The target is an archaeal protein containing a MobA-like NTP transferase domain, and the sequence used may cover only that domain. Its binding site comprises an exposed strand, neighboring helices and their adjoining loops.

Target sequence: MRSLLLAGGRSRRMGKDKALIEVDGKAMIARVVDALVKAGREPIRIAVATPEKMEEYAKVVNSNYNIEWVLDSIQHAGPVEAIIENLNDPLCLEQDTIQIATVDVPWITPEVFSSLEESISKNDEVMIPTNGDFLQPLLSLVRPKLLVDSFKNWNGAPLHEFLLQIPHSLLIVKHDLIKNVNNEFDF

Starting minibinder, 66 residues: MRIREFTIEEYDPKTDIVYLRHEDENGIIVINALFASKNDDVEELAKRIGSKVERDLDTGEVYIID

Modelled complex:
């Protein structure tokens, strides 16, 4: 695996599945998948909440891409739980780095992913994109063996607070590239 | 081999972390957080805020250059 895309959260807003909302004619999940592919992050592991969602999302993602669809062990348990369980899978755990991504950030670009890979240092457990004030931990480049080991000490703190307490680097980027989009009016 | 020049930007004594800053010719900015628990160099680096270092991103080695 080269990347883990988190698509298992409660994503419905105003009766719509957020991952399927179109941004400039393309579903949010499809935009994030395209950015991962352009950055050379195949195979992509996509974690989804239910088999029904897996089927729906597979219809809007290019079927020629190298994707491994997986179900969350506990539906809607949260992004940290999804990261831990998927990074412990040998297909992820044995990689030097894994790119984390989320369907919630449809404006992410391949260039941000490439800059993370170019800039991560040997001892970093995580490299986090930020605008200086807002951290986007769900777009981090991670070292799965190191991060999984560090999560043994996680006490349920917010993810961004926990990650700042372990060896890390930051990549300064424009907020618009890393901001969460919660509905079609957040463009 | 990925060698980058950083400036020693800040030391936080509460967390025992030294922050290094790199800005490239394209305006891309990287901040490295060096933890004393993981880096023997942090004590020396903390005394030299504003100095420049070379860091090998593939080994984690740091060399003060001014």
């Amino acid at each position: 695996m080269r990347s883990l895309l988190l698509a298992g959260g409660r994503s419905r807003r105003m009766g719509k599945d957020k991952a399927l909302i179109e941004v400039d004619g393309k579903a949010m999940i499809a935009r994030v998948v395209d950015a991962l592919v352009k950055a050379g992050r195949e195979p992509i592991r996509i974690a989804v909440a239910t088999p029904e969602k897996m089927e729906e999302y597979a219809k809007v993602v290019n079927s020629n891409y190298n994707i491994e669809w997986v179900l969350d062990s506990i539906q809607h348990a949260g992004p940290v739980e999804a990261i831990i369980e998927n990074l412990n899978d040998p297909l992820c755990l044995e990689q030097d780095t894994i790119q984390i991504a989320t369907v919630d950030v449809p404006w992410i670009t391949p260039e941000v992913f490439s800059s993370l890979e170019e800039s991560i240092s040997k001892n970093d457990e995580v490299m986090i994109p930020t605008n200086g004030d807002f951290l986007q931990p769900l777009l981090s480049l991670v070292r799965p063996k190191l991060l999984v080991d560090s999560f043994k000490n996680w006490n349920g703190a917010p993810l961004h607070e926990f990650l700042l307490q372990i060896p890390h680097s930051l990549l300064i980027v424009k907020h618009d590239l890393i901001k969460n989009v919660n509905n079609e009016f957040d463009f | 081999m990925r060698i980058r020049e950083f400036t020693i930007e800040e030391y936080d004594p509460k967390t025992d972390i030294v922050y290094l800053r790199h800005e490239d010719e394209n305006g891309i900015i990287v901040i490295n957080a060096l933890f004393a628990s993981k880096n023997d160099d942090v004590e020396e680096l903390a005394k030299r805020i504003g100095s420049k270092v070379e860091r090998d991103l593939d080994t984690g080695e740091v060399y003060i250059i001014d």

Every structure and binding outcome described here was computed, not measured. Initially, binder Ile29, Ile31 and Ala33 paired backbone to backbone with target Ile172, Leu170 and His168. Each design was made from the best one so far, called the parent sequence, and compared with it.

The first design made the change Phe35→His, on the binder's pairing strand, where phenylalanine lay against target Gln165, Ile166, Pro167 and His168. The modelled interaction got weaker. Histidine hydrogen-bonded to the Ile166 backbone but left Pro167 and His168, suggesting that broad packing was worth more.

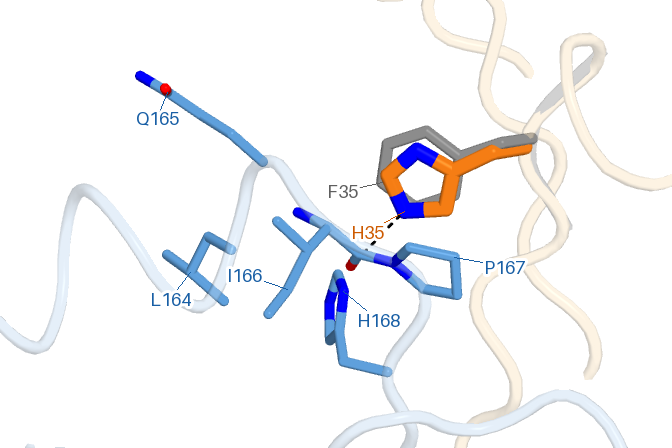
Phe35→His, with the old side chain gray, the new one orange and target Leu164 through His168 blue. These views use one predicted model apiece and draw its polar contacts as dashes; the description keeps to bonds found in a majority of the models.

Arg2→Leu and Asn39→Pro altered binder loops. Arg2 had hydrogen-bonded to the target backbone at Glu117, Glu118 and Ile120, while Asn39 had no lasting contact. The calculation disfavored the pair. Neither replacement engaged the target, and a new salt bridge from binder Asp58 to target Lys122 apparently could not offset losses here and elsewhere.

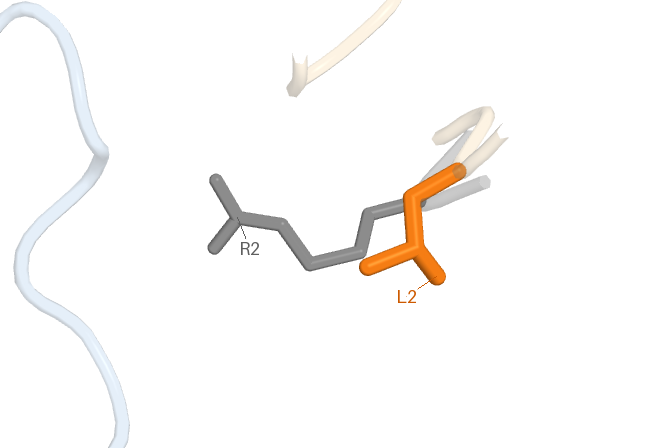
Arg2→Leu, with the old binder superimposed on the new pose.

Ile29→Met and Lys38→Arg replaced residues resting on target Ile172 and Pro167, respectively. A large predicted loss followed. Those contacts persisted, and Arg38 added a salt bridge to target Glu125, so the contacts leave this result unexplained.

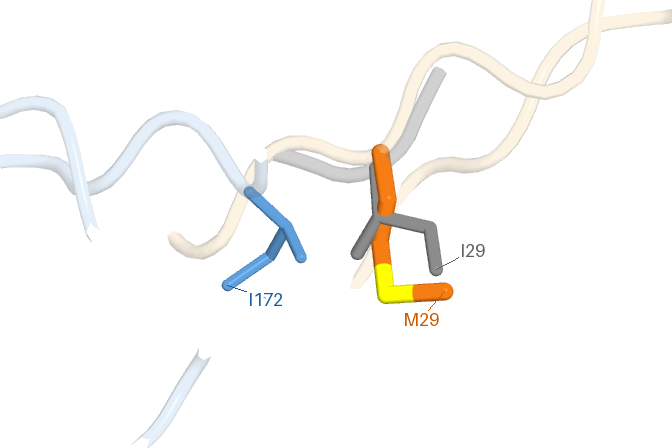
Ile29→Met beside target Ile172.

Ile28→Phe changed a strand residue that only grazed target Ser115 and Leu171. It was predicted to stabilize the complex and entered the parent sequence. The ring nestled against target Glu111, Val112, Ser115, Leu171, Val173 and Leu177, probably covering a largely nonpolar patch beyond isoleucine's reach. Binder Asp24 and Asn26 also gained hydrogen bonds to target Ser115.

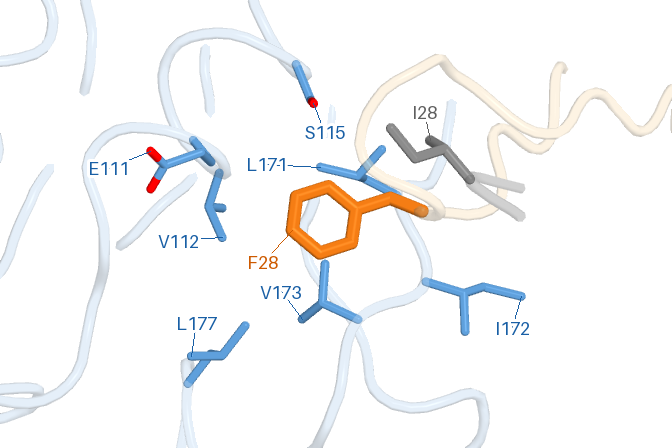
Ile28→Phe among target Glu111, Val112, Ser115, Leu171, Val173 and Leu177.

Phe28→Ile removed that ring, alongside Leu57→Phe in a binder loop, where leucine touched target Ser119 and Ser121 and shared a backbone hydrogen bond with Lys122. The modelled interaction got much weaker, and the binder could not be placed reliably. Only Phe57 distinguished this design from the start, so its bulk was a plausible cause.

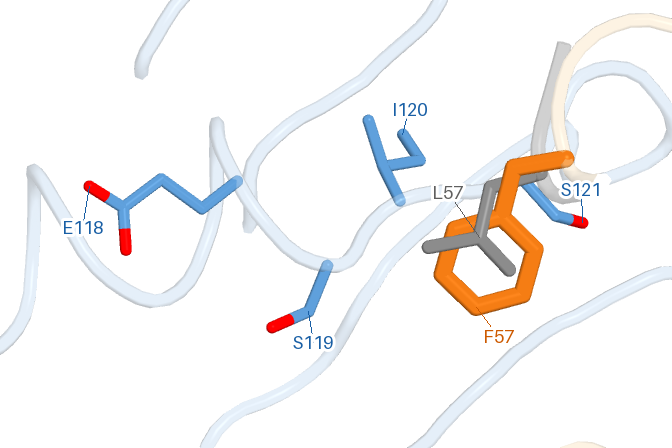
Leu57→Phe near target Glu118 through Ser121.

Phe28→Ala with Leu57→Phe replaced the same packing residues. The calculation strongly disfavored this design. Again no dependable binding arrangement emerged, leaving no contacts to interpret.

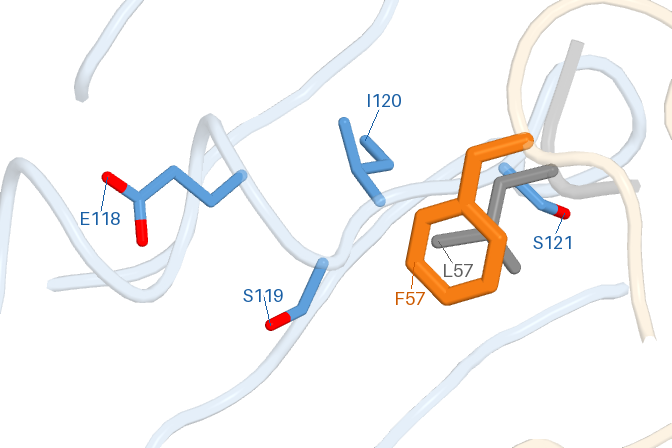
Leu57→Phe beside target Glu118, Ser119, Ile120 and Ser121.

Next came Asn32→Glu and Asp58→Tyr. The strand's Asn32 had hydrogen-bonded to target Ser169, and the loop's Asp58 had brushed target Lys122. The predicted loss was large. Tyr58 remained peripheral, while Glu32 lost the hydrogen bond and sat near target Asp124, probably causing repulsion between negative charges.

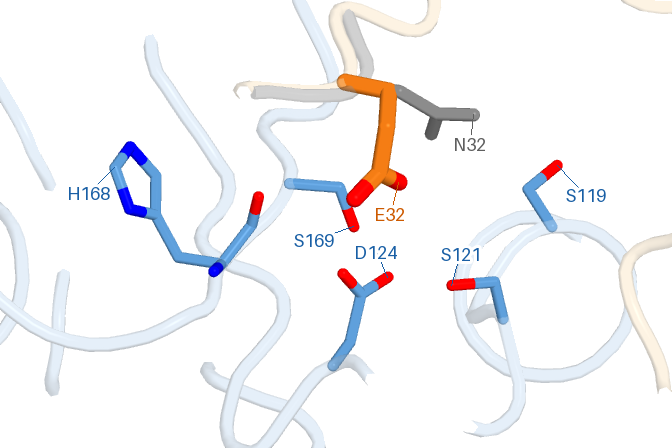
Asn32→Glu near target Ser121, Asp124 and Ser169.

Phe28→His and Asn32→Leu changed the ring on the nonpolar patch and the partner of target Ser169. Together they were predicted to destabilize the complex greatly. His28 hydrogen-bonded to target Ser115 but lost Leu177, and Leu32 only skimmed its polar surroundings. Either mismatch in polarity could have contributed.

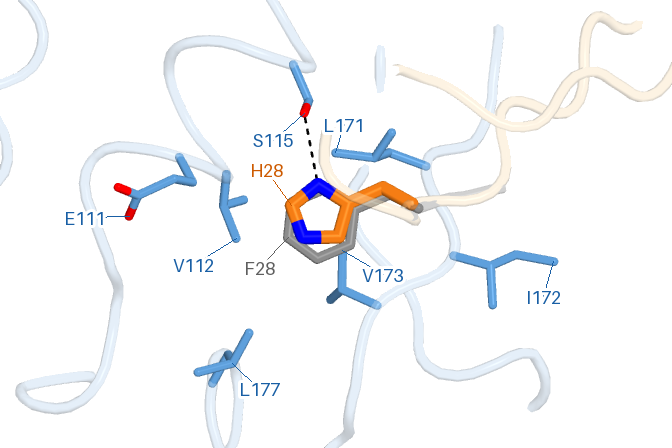
Phe28→His among target Val112, Ser115, Leu171, Val173 and Leu177.

Val30→Gln and Leu57→His replaced a strand valine lying against target Ser119 and Met127 and the leucine against target Ser119 and Ser121. The modelled interaction weakened sharply. Both newcomers hydrogen-bonded to Ser119, but burying polar groups means stripping away water, a cost those bonds may not have repaid.

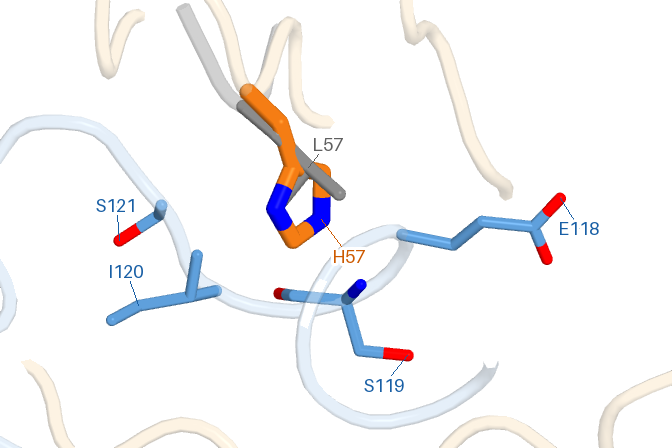
Leu57→His near target Glu118 through Ser121.

Leu57→Arg changed the leucine on those target serines by itself. The result was a large predicted loss. Arginine reached the backbone of target Glu118 but gave up the serine packing, and binder Arg2 lost its hydrogen bonds to the target backbone. The arginines may have competed for the same site.

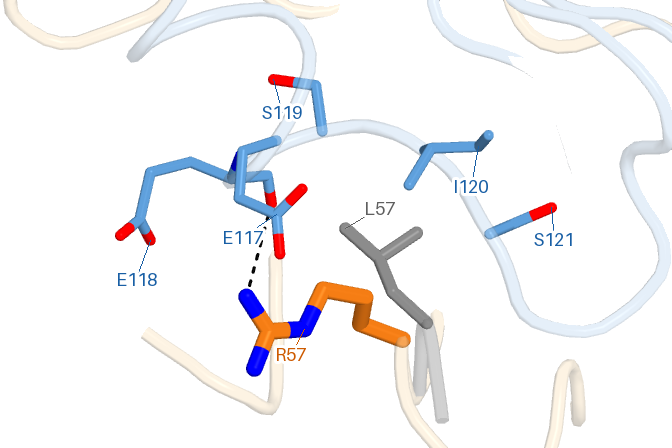
Leu57→Arg beside target Glu117 through Ser121.

Arg2→Val and Gly60→Asp replaced the backbone-binding arginine and a strand glycine that scarcely reached target Lys122. This design was disfavored by the calculation. Asp60 hydrogen-bonded to target Ser121 and Asn123, but Val2 found no steady partner, again suggesting that arginine's bonds were hard to replace.

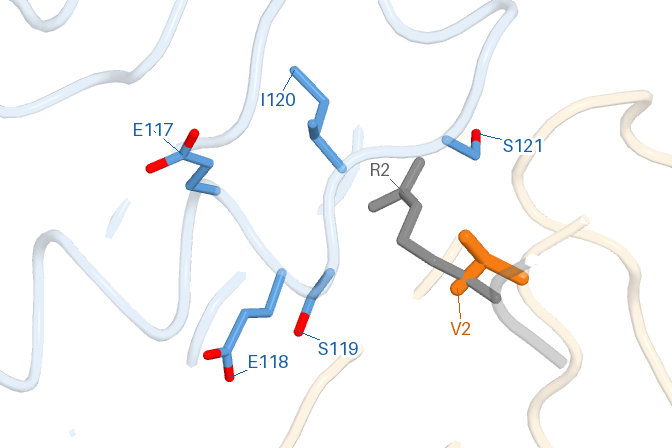
Arg2→Val near target Glu117 through Ser121.

Asn32→Ser and Arg55→Tyr changed strand residues that hydrogen-bonded to target Ser169 and Ser121, respectively. The modelled interaction got stronger, and both joined Phe28 in the parent sequence. Ser32 kept its partner, while Tyr55 lay against target Ser121 and hydrogen-bonded to it and Asn123. The backbone of binder Gly60 also bonded to Asn123. Fuller engagement of this target loop may explain the gain, though neither change was tested alone.

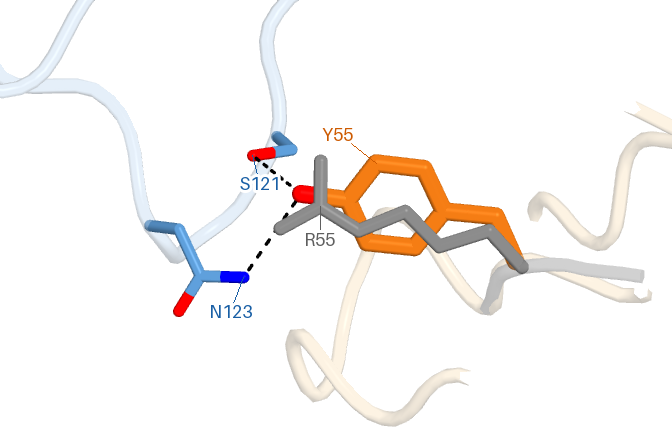
Arg55→Tyr beside target Ser121 and Asn123.

Phe28→Ile, now by itself, took the ring off the patch around target Val112 and Leu177. The predicted interaction was essentially unchanged, and the parent sequence kept Phe28. Isoleucine made only glancing contact, and binder Asp24 and Asn26 lost their bonds to target Ser115. These losses do not explain the tie; perhaps the ring mattered less with Ser32 and Tyr55 present.

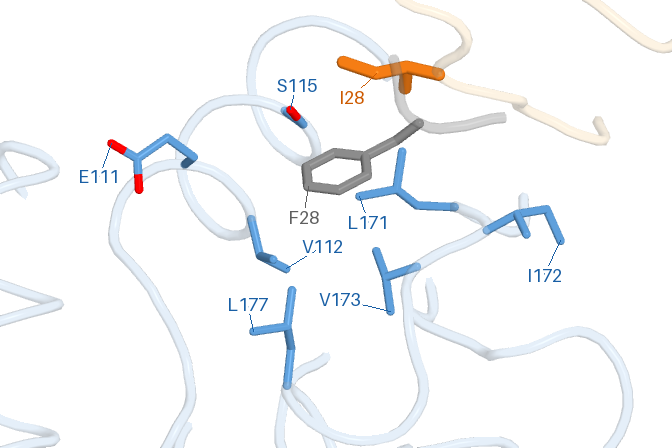
Phe28→Ile among target Val112, Ser115, Leu171 and Leu177.

Leu57→Tyr revisited the contact with target Ser119 and Ser121. It was predicted to destabilize the complex severely. Tyrosine kept those contacts and added target Glu118, which lost its packing with binder Arg2 and its salt bridge with binder Arg4. The larger ring probably crowded its neighbors.

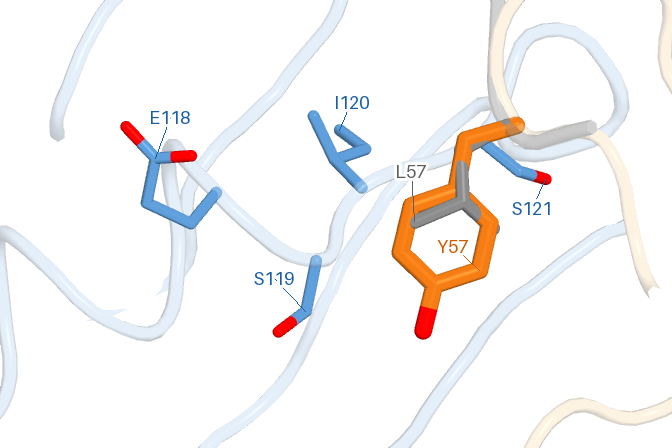
Leu57→Tyr near target Glu118 through Ser121.

Asp58→Glu and Gly60→Trp altered a marginal contact with target Lys122 and the glycine bonded to target Asn123. A predicted loss resulted. Glu58 stayed marginal, while Trp60 leaned on both target residues without the backbone bond, and binder Ser32 lost its bond to target Ser169. The added bulk may have shifted the binder.

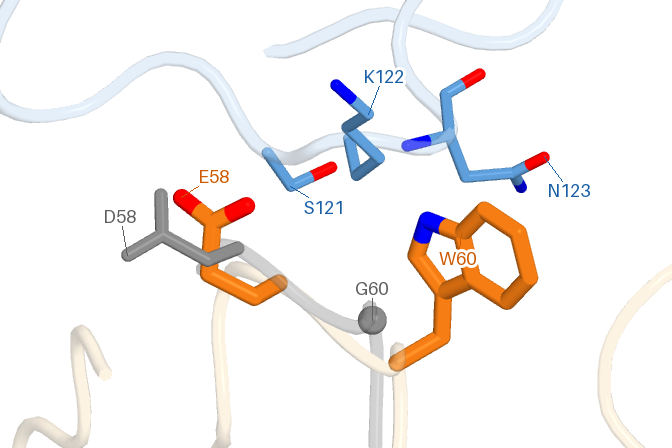
Gly60→Trp and Asp58→Glu beside target Ser121, Lys122 and Asn123.

Ser32→Gln lengthened the side chain bonded to target Ser169. The calculation showed no clear preference, so Ser32 stayed. Glutamine bonded instead to target Ser121, Asp124 and the His168 backbone, while binder Tyr55 lost its bond to Ser121, apparently an even exchange.

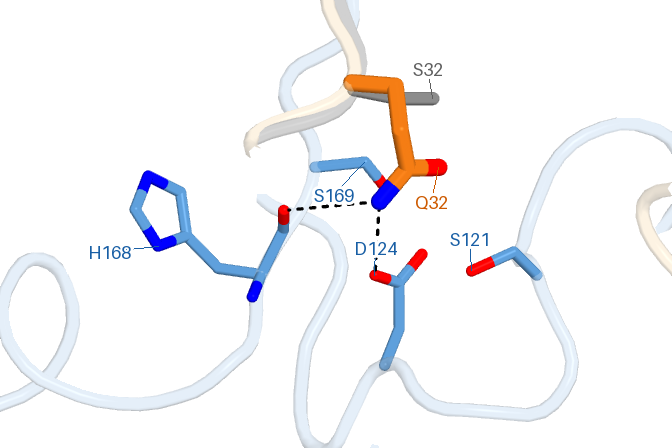
Ser32→Gln among target Ser121, Asp124, His168 and Ser169.

Phe35→Leu and Asp58→Glu replaced the ring spanning target Gln165 through His168 and the aspartate at the edge of target Lys122. The modelled interaction weakened. Leu35 held no consistent contact and Glu58 added little, pointing to lost ring packing as the likelier cause.

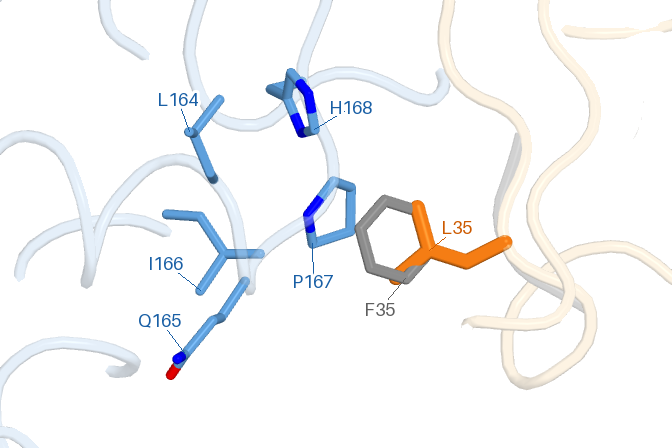
Phe35→Leu near target Leu164 through His168.

Val30→His and Ile31→Phe changed strand neighbors, the first touching target Ser119 and Met127, the second target Leu170 and Ile172. The calculation strongly disfavored them. Those contacts survived and His30 bonded to target Ser169, but binder Phe28 lost target Leu177, and binder Arg2 and Arg4 lost contacts with target Glu118. Larger side chains may have disturbed the fit.

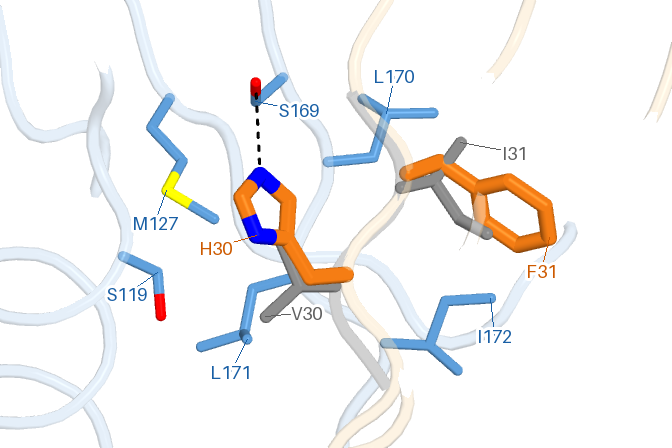
Val30→His and Ile31→Phe beside target Ser119, Met127 and Ser169 through Ile172.

The best design carried Ile28→Phe, Asn32→Ser and Arg55→Tyr, giving a large predicted gain over the start and a confidently modelled interface.

Its sequence: MRIREFTIEEYDPKTDIVYLRHEDENGFIVISALFASKNDDVEELAKRIGSKVEYDLDTGEVYIID

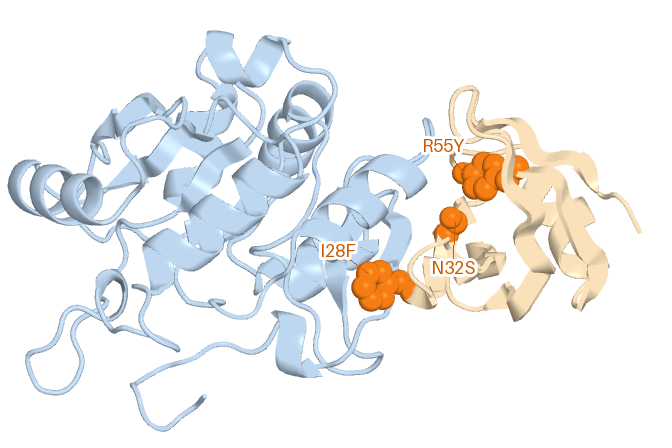
The final complex, with the target pale blue, the binder pale orange and side chains that differ from the start as orange spheres.

For this target, the predictions favor a binder strand paired through positions 29, 31 and 33 with target Ile172, Leu170 and His168. They favor flanking it with Phe35 against target Gln165 through His168 and Phe28 on the nonpolar patch, although the latter's benefit depended on the surrounding sequence. Elsewhere on the binder, they prefer Arg2 for bonding to the target backbone, modest nonpolar residues like Val30 and Leu57, and an uncharged polar residue at 32 together with Tyr55 beside target Ser121 and Asn123.

The calculations argue against aromatic or charged replacements for binder Leu57, and against designs with negative charge near target Asp124, larger polar residues at binder position 30 or great bulk at 60. Extra hydrogen bonds or salt bridges alone were no guarantee of a predicted gain.